# Designing a minibinder for a NifX family protein

The site on this putative Fe-Mo cluster-binding NifX family protein from Parvibacter caecicola poses a mixed chemical problem. Hydrophobic side chains on a helix, a strand and a loop lie among charged groups and exposed backbone. A binder has to cover the former without leaving the latter short of partners.

Target sequence: MKIAVACEGGGVVSSKPGHCSSFVCYTVDKGIVTDCRNLPVFDNTPQKAAGILKALGLDALIAAGIDDELSQDLSDGQIEVVLRDGGAVREELEDYLNCLMSGEEEDYLD

Starting binder, 76 residues: GIKIKEISKKDPDYSPLINSKWYKKYVEKDNIEIYYFPEINTYYAYFKKGDYVYFIETDKELSKEEAYDIAKSAIN

Predicted structure:
């Protein structure tokens, strides 16, 4: 599973993926991060961001906000847009993964 | 043109994992990885040197040899 987080720099989630400074790209297998690469985007624009994100073959993009045109463009490419609170990139990724993995761990009772 | 970003391993934006299969590699030689994004006609070179990772962006249509030469020369 491939997930990107829009990043403003300093490890902070961006509210503007069409104008952010980088995408932090994660490969995740069964809730375990197996690859992480921060991909800078120079002179970012919504068109450039969409082109990169579609070319990466993402399952999801995490951001603190997104404009309607970019959101629709990504959804048409079968990329889920996941809106989270602005905060640390790794924390928001982990929160999303915990939501996805809820069936694997939440039934633990003695 | 050519744009270069240097990221220190002490930077929160540093990624130590470089073995990525995110997009088909255009060139992989001498620990330099080059990707081509045809949707935006852009080449990205990625490599690690010492305590830094380097990203190089160029928008010229290049042969594999030219893309490698530009990436390699940018670190000198």
């Amino acid at each position: 599973m491939k997930i990107a987080v829009a990043c403003e720099g300093g490890g902070v989630v961006s509210s503007k993926p069409g104008h952010c400074s980088s995408f932090v790209c994660y490969t995740v297998d069964k809730g375990i991060v197996t690859d992480c690469r921060n991909l800078p985007v120079f002179d970012n624009t919504p068109q450039k961001a969409a082109g990169i994100l579609k070319a990466l073959g993402l399952d999801a993009l995490i951001a603190a906000g997104i404009d309607d045109e970019l959101s629709q463009d990504l959804s048409d490419g079968q990329i889920e847009v996941v809106l989270r609170d602005g905060g640390a990139v790794r924390e928001e990724l982990e929160d999303y993964l915990n939501c996805l993995m809820s069936g694997e761990e939440e039934d633990y009772l003695d | 043109g050519i744009k270069i970003k240097e990221i220190s391993k002490k930077d929160p934006d540093y990624s130590p994992l470089i073995n990525s299969k995110w997009y088909k590699k255009y060139v992989e030689k001498d620990n330099i990885e080059i990707y081509y994004f045809p949707e935006i006609n852009t080449y990205y070179a990625y490599f690690k040197k010492g305590d830094y990772v380097y990203f190089i962006e160029t928008d010229k249509e290049l042969s594999k040899e030219e893309a490698y030469d530009i990436a390699k020369s940018a670190i000198n």

All structures and binding effects here come from computation, not measurement. Replacements always refer to the binder.

## Candidate 1

The combination p.Ile4Lys + p.Ser15Tyr + p.Phe37Tyr + p.Glu57Thr is predicted to disfavor binding to the target. No reliable pose emerges, so only the old contacts offer clues. Binder Phe37 lies against target Ala55 and Leu56, where a hydroxyl may be unwelcome, and threonine cannot reproduce Glu57's salt bridge to target Lys48. Neither can be singled out.

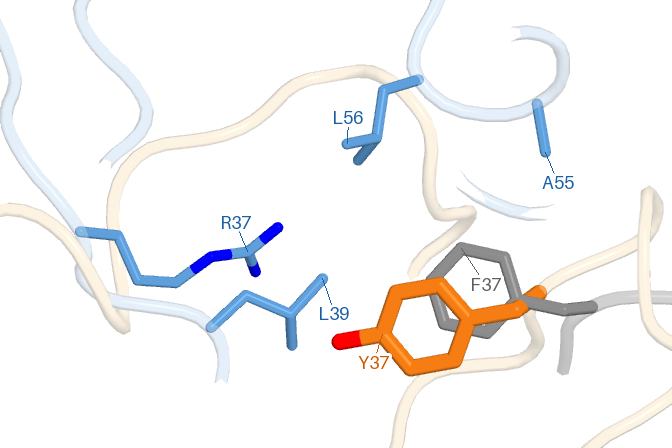
Binder p.Phe37Tyr, laid onto the earlier pose near target Arg37, Leu39, Ala55 and Leu56, with the old side chain gray, the new one orange and target residues blue. Only one of the repeated predictions is pictured each time, with dashes for its possible hydrogen bonds; the description keeps to bonds found in a majority of the models.

## Candidate 2

With p.Ile4Val + p.Ser15Glu + p.Trp22Asn + p.Glu39Lys, the modelled binder holds the target less firmly, and its placement is uncertain. Binder Trp22 spans a broad patch including target Lys2, Cys25, Arg37 and Leu56. Small, polar asparagine could hardly cover it, making this the likeliest of the possible causes.

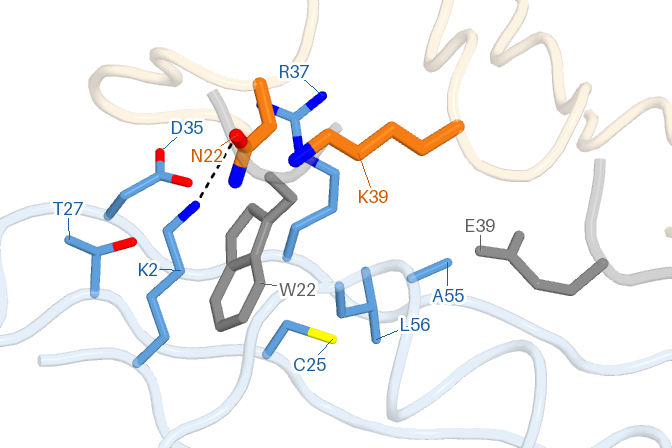
Binder p.Trp22Asn and p.Glu39Lys near target Lys2, Cys25, Arg37, Ala55 and Leu56.

## Candidate 3

Against the target, the p.Lys3Gln + p.Phe37Glu + p.Tyr44Glu + p.Glu57Phe variant is predicted to perform worse than the running best. It has no dependable pose. The replacements remove the charges that pair with target Asp43 and Lys48, and put carboxylates where rings meet target Leu39, Ala55 and Leu56. Both kinds of mismatch may contribute.

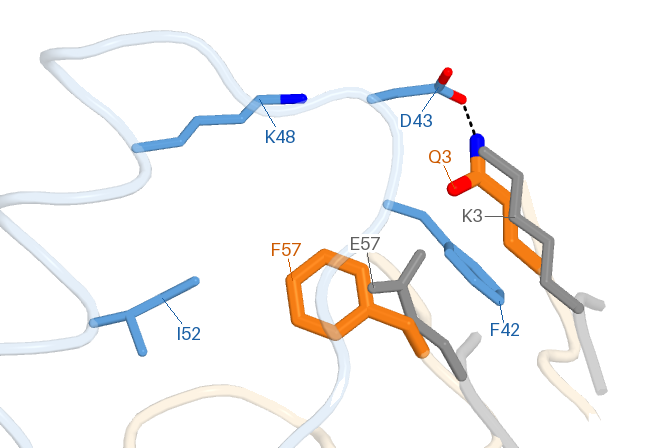
Binder p.Glu57Phe and p.Lys3Gln near target Phe42, Asp43, Lys48 and Ile52.

## Candidate 4

The replacement p.Leu17Gln improves predicted binding. Leucine in this binder loop only grazes target Arg37, whereas glutamine hydrogen-bonds to it, so an amide appears better suited to this polar spot. Binder Glu39 also gains contact with target Gly51. This becomes the running best.

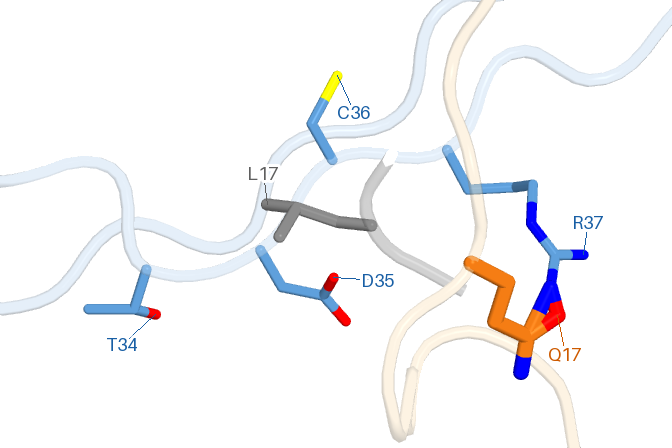
Binder p.Leu17Gln near target Asp35, Cys36 and Arg37.

## Candidate 5

If p.Ser15Gly + p.Ser20Pro + p.Tyr23His is tested, it should come out behind the running best, the prediction suggests. The pose is unresolved. Binder Ser15 hydrogen-bonds to the backbone of target Asn38, Ser20 bonds to target Asp35, and Tyr23 touches target Leu56. Losing both serine hydroxyls while shrinking the ring could unsettle the loop.

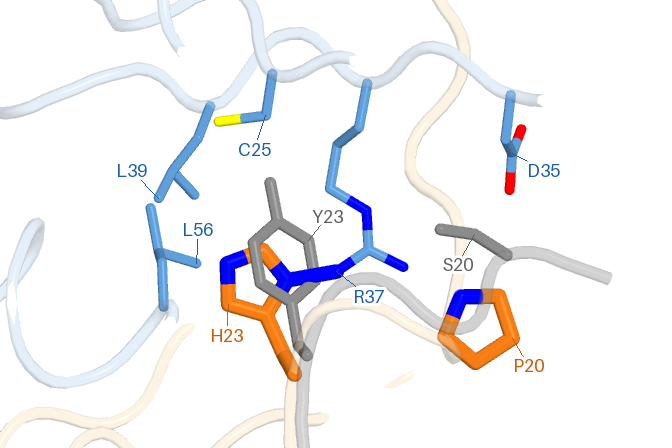
Binder p.Tyr23His and p.Ser20Pro near target Asp35, Arg37, Leu39 and Leu56.

## Candidate 6

The p.Asp13Glu + p.Glu33Lys + p.Ile40Ser variant is expected to bind more weakly than the running best, and it finds no clear pose. Lengthening binder Asp13 may disturb its hydrogen bonds to the backbone of target Gly10 and Gly11. Lys33 reverses a charge paired with target Arg37, and Ser40 offers little nonpolar surface to target Ile52.

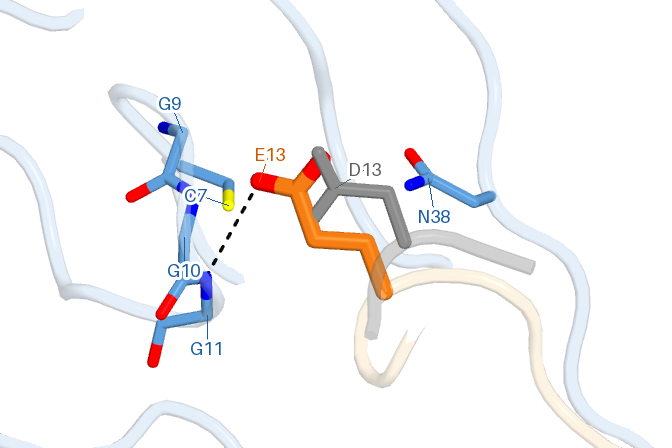
Binder p.Asp13Glu near target Gly9, Gly10, Gly11 and Asn38.

## Candidate 7

Within the binder's interface, p.Phe55Leu is computed to disfavor binding. Binder Phe55 rests on target Arg37, Asn38 and Pro40, while the leucine variant cannot be placed reliably. Since this is the only replacement, hydrophobicity alone seems insufficient: the ring's size or flat face probably matters.

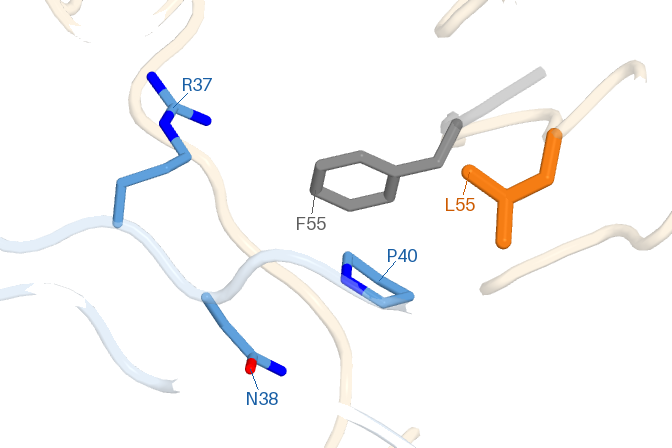
Binder p.Phe55Leu near target Arg37, Asn38 and Pro40.

## Candidate 8

With p.Ser15His, the binder is predicted to hold the target far less firmly. Binder Ser15 sits against target Arg37 and Asn38, hydrogen-bonding to the latter's backbone. Histidine yields no trustworthy pose, plausibly because its ring crowds this close approach to the target strand.

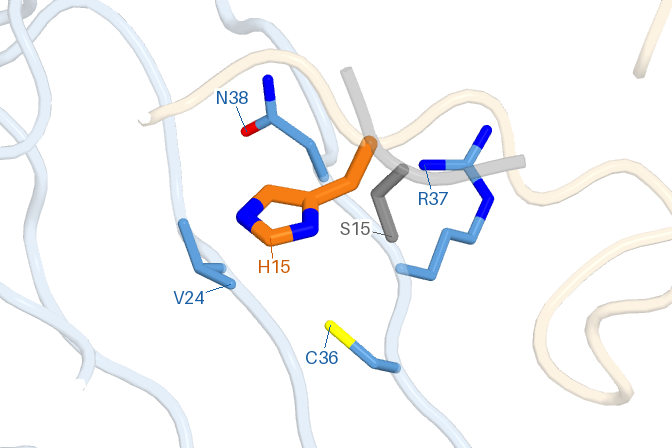
Binder p.Ser15His near target Cys36, Arg37 and Asn38.

## Candidate 9

The p.Lys3His + p.Pro12Asn + p.Ser15Lys + p.Phe55Ser variant performs far worse than the running best in the prediction, with no settled pose. It again enlarges binder position 15 and removes the ring at 55. Binder Lys3's salt bridge to target Asp43 and Pro12's contact with target Gly10 are also at stake.

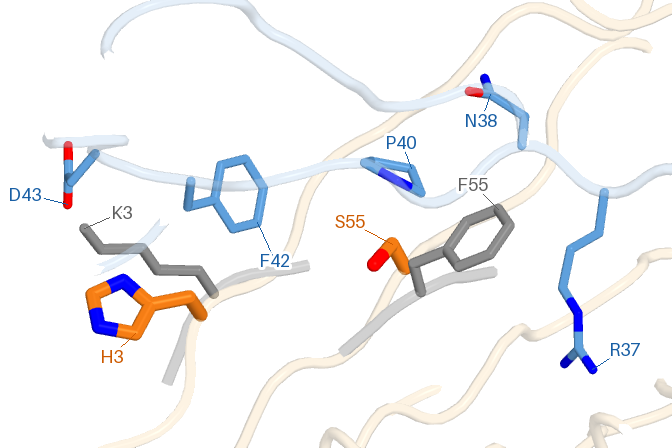
Binder p.Phe55Ser and p.Lys3His near target Arg37, Pro40, Phe42 and Asp43.

## Candidate 10

The set p.Ile7Lys + p.Asp13Glu + p.Tyr35Phe + p.Tyr46Phe greatly weakens predicted binding and leaves the pose in doubt. Binder Ile7, near target Pro40, gains a charge, and both tyrosines near target Arg37 lose their hydroxyls. Glu13 recurs from candidate 6, which casts suspicion on it without isolating its effect.

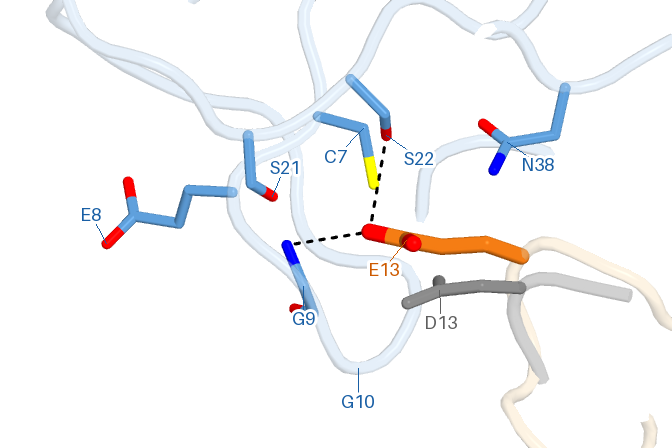
Binder p.Asp13Glu near target Gly9, Gly10, Ser21 and Asn38.

## Candidate 11

If p.Lys5Tyr + p.Ile18Val + p.Tyr23Phe is tested, it is predicted to come out far ahead of the running best. Binder Lys5 lies on target Pro40 and Phe42; tyrosine keeps the Phe42 contact and hydrogen-bonds to Asp43, suiting both neighbors. Binder Val18 bonds through its backbone to target Arg37, and position 23 moves from target Leu56 to Leu39.

The whole pose shifts. Binder Ile7 settles onto target Pro40 and Phe42, and Pro16 adds a backbone bond to target Arg37, while binder Lys3 and Pro12 leave target Phe42 and Gly10, respectively. Credit belongs to the combination, which becomes the running best.

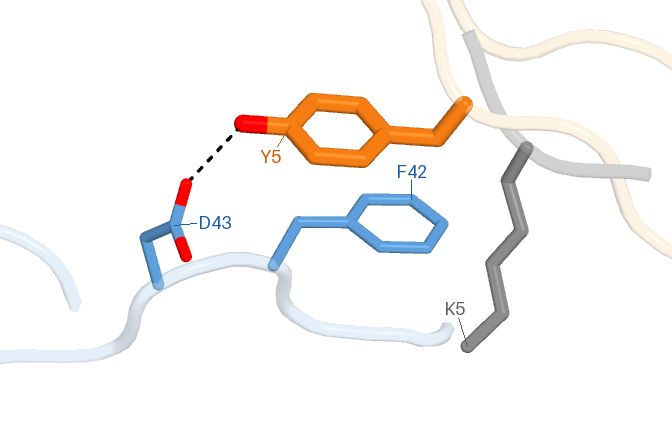
Binder p.Lys5Tyr near target Phe42 and Asp43, with the old binder laid onto the new pose.

## Candidate 12

The p.Ile7Leu + p.Ser15Gly + p.Lys21Pro + p.Phe47Asp variant is expected to bind more strongly than the running best. Binder Leu7 still covers target Pro40 and Phe42, position 21 moves from target Thr27 to Asp35, and position 47 has no stable target contact either way. Binder Asp13 trades its bond to target Gly10's backbone for one to Ser21.

Binder Gly15 gives up serine's hydrogen bond to target Asn38, so that bond is dispensable here; smallness may matter more. The contacts do not reveal which replacement helps, and all are carried forward.

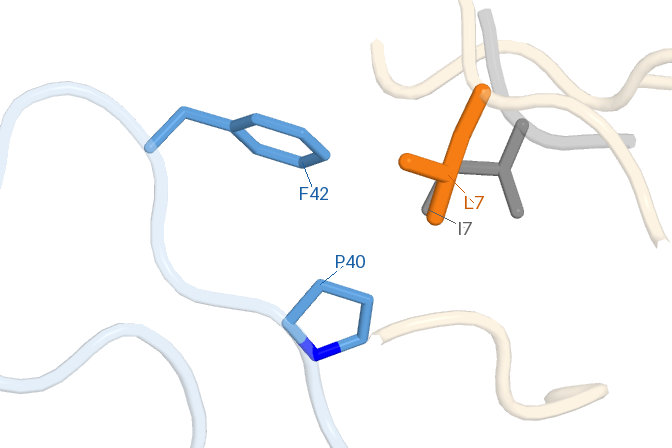
Binder p.Ile7Leu near target Pro40 and Phe42.

## Candidate 13

The combination p.Tyr5Lys + p.Asn19Asp + p.Phe55Ile is predicted to disfavor binding strongly, and no convincing pose remains. Binder Asn19 only brushes target Arg37, but Tyr5 and Phe55 both meet target Phe42. Removing both rings, along with tyrosine's bond to target Asp43, probably strips that patch of its cover.

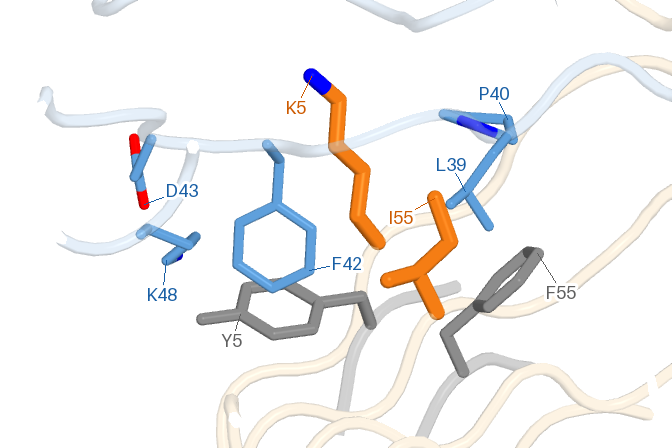
Binder p.Tyr5Lys and p.Phe55Ile near target Pro40, Phe42 and Asp43.

## Candidate 14

With p.Gln17His + p.Ile40Val + p.Phe55Met, the modelled binder holds the target far less firmly and cannot be positioned with confidence. Binder Gln17 now bonds to the backbone of target Asn38, a geometry histidine may not match. Val40 has less reach toward target Ile52, and position 55 again loses its ring.

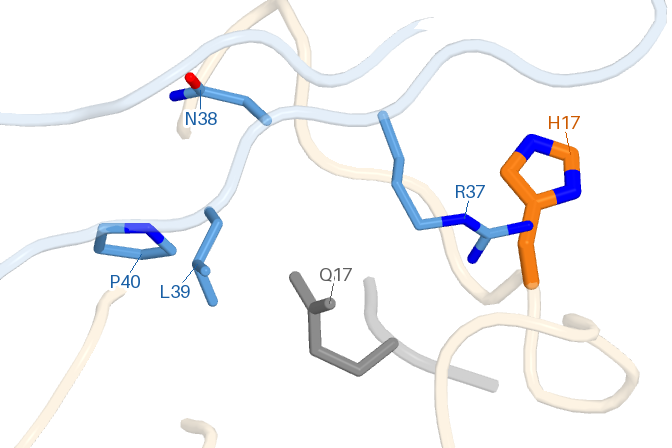
Binder p.Gln17His, laid onto the earlier pose near target Arg37, Asn38, Leu39 and Pro40.

## Candidate 15

Against the target, the p.Glu39Tyr variant is computed to perform far worse than the running best. Both side chains touch target Ala55, so the local contact does not explain the drop. Although binder Gln17 gains a bond to target Arg37, binder Tyr5, Leu7 and Asp13 lose interactions with target Asp43, Phe42 and Ser21, respectively. The ring may nudge the binder out of its fit.

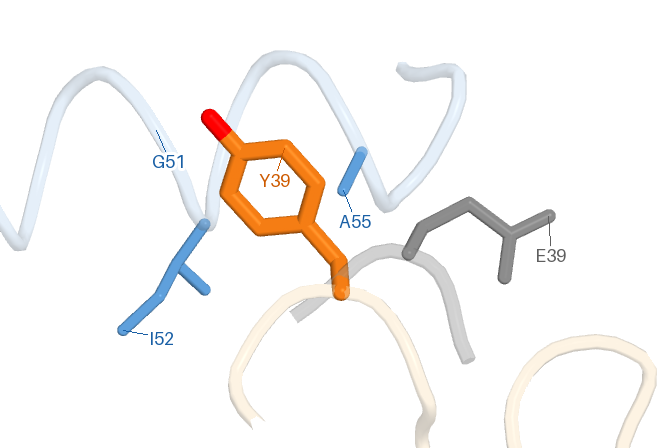
Binder p.Glu39Tyr near target Gly51, Ile52 and Ala55.

## Candidate 16

The replacement p.Asp13Pro sharply weakens predicted binding. Binder Asp13 hydrogen-bonds to target Ser21 and, through its own backbone, to target Asn38. Proline, lacking a carboxylate and a backbone NH, makes neither bond and merely skims Asn38. A new backbone bond from binder Asn19 to target Arg37 apparently cannot compensate.

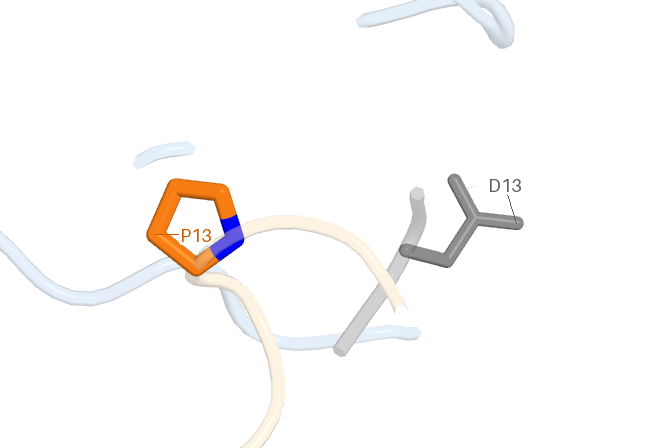
Binder p.Asp13Pro, with the old binder laid onto the new pose and no target residue close enough to draw.

## What the target asks of a binder

The best design is candidate 12, which also carries the replacements from candidates 4 and 11. Its interface is modelled with confidence, and its predicted binding is far better than the starting binder's.

Final sequence: GIKIYELSKKDPDYGPQVNSPWFKKYVEKDNIEIYYFPEINTYYAYDKKGDYVYFIETDKELSKEEAYDIAKSAIN

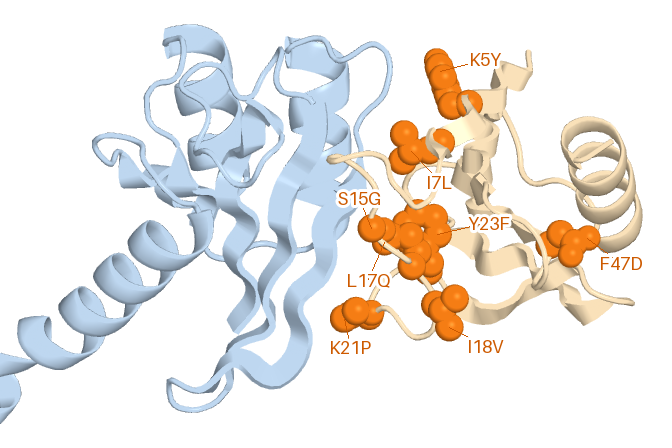
The final complex, with the target pale blue, the binder pale orange and side chains that differ from the start as orange spheres.

The predictions favor broad nonpolar cover of target Pro40 and Phe42, supplied by binder Tyr5, Leu7 and Phe55, with Tyr5's hydroxyl reaching target Asp43. They also favor keeping binder Trp22 across target Lys2, Cys25, Arg37 and Leu56, Phe23 on target Leu39, Phe37 and Ile40 against the target helix, and Glu57 paired with target Lys48, although none of these is tested alone.

Along target Arg37 and Asn38, they favor a close-fitting, hydrogen-bonding binder loop: aspartate at 13, a small residue at 15, glutamine at 17, and backbone bonds from 16 and 18. The clearest things to avoid, each predicted to weaken binding on its own, are proline at binder position 13, histidine at 15, tyrosine at 39 and leucine at 55, where every variant that drops the aromatic ring falls behind.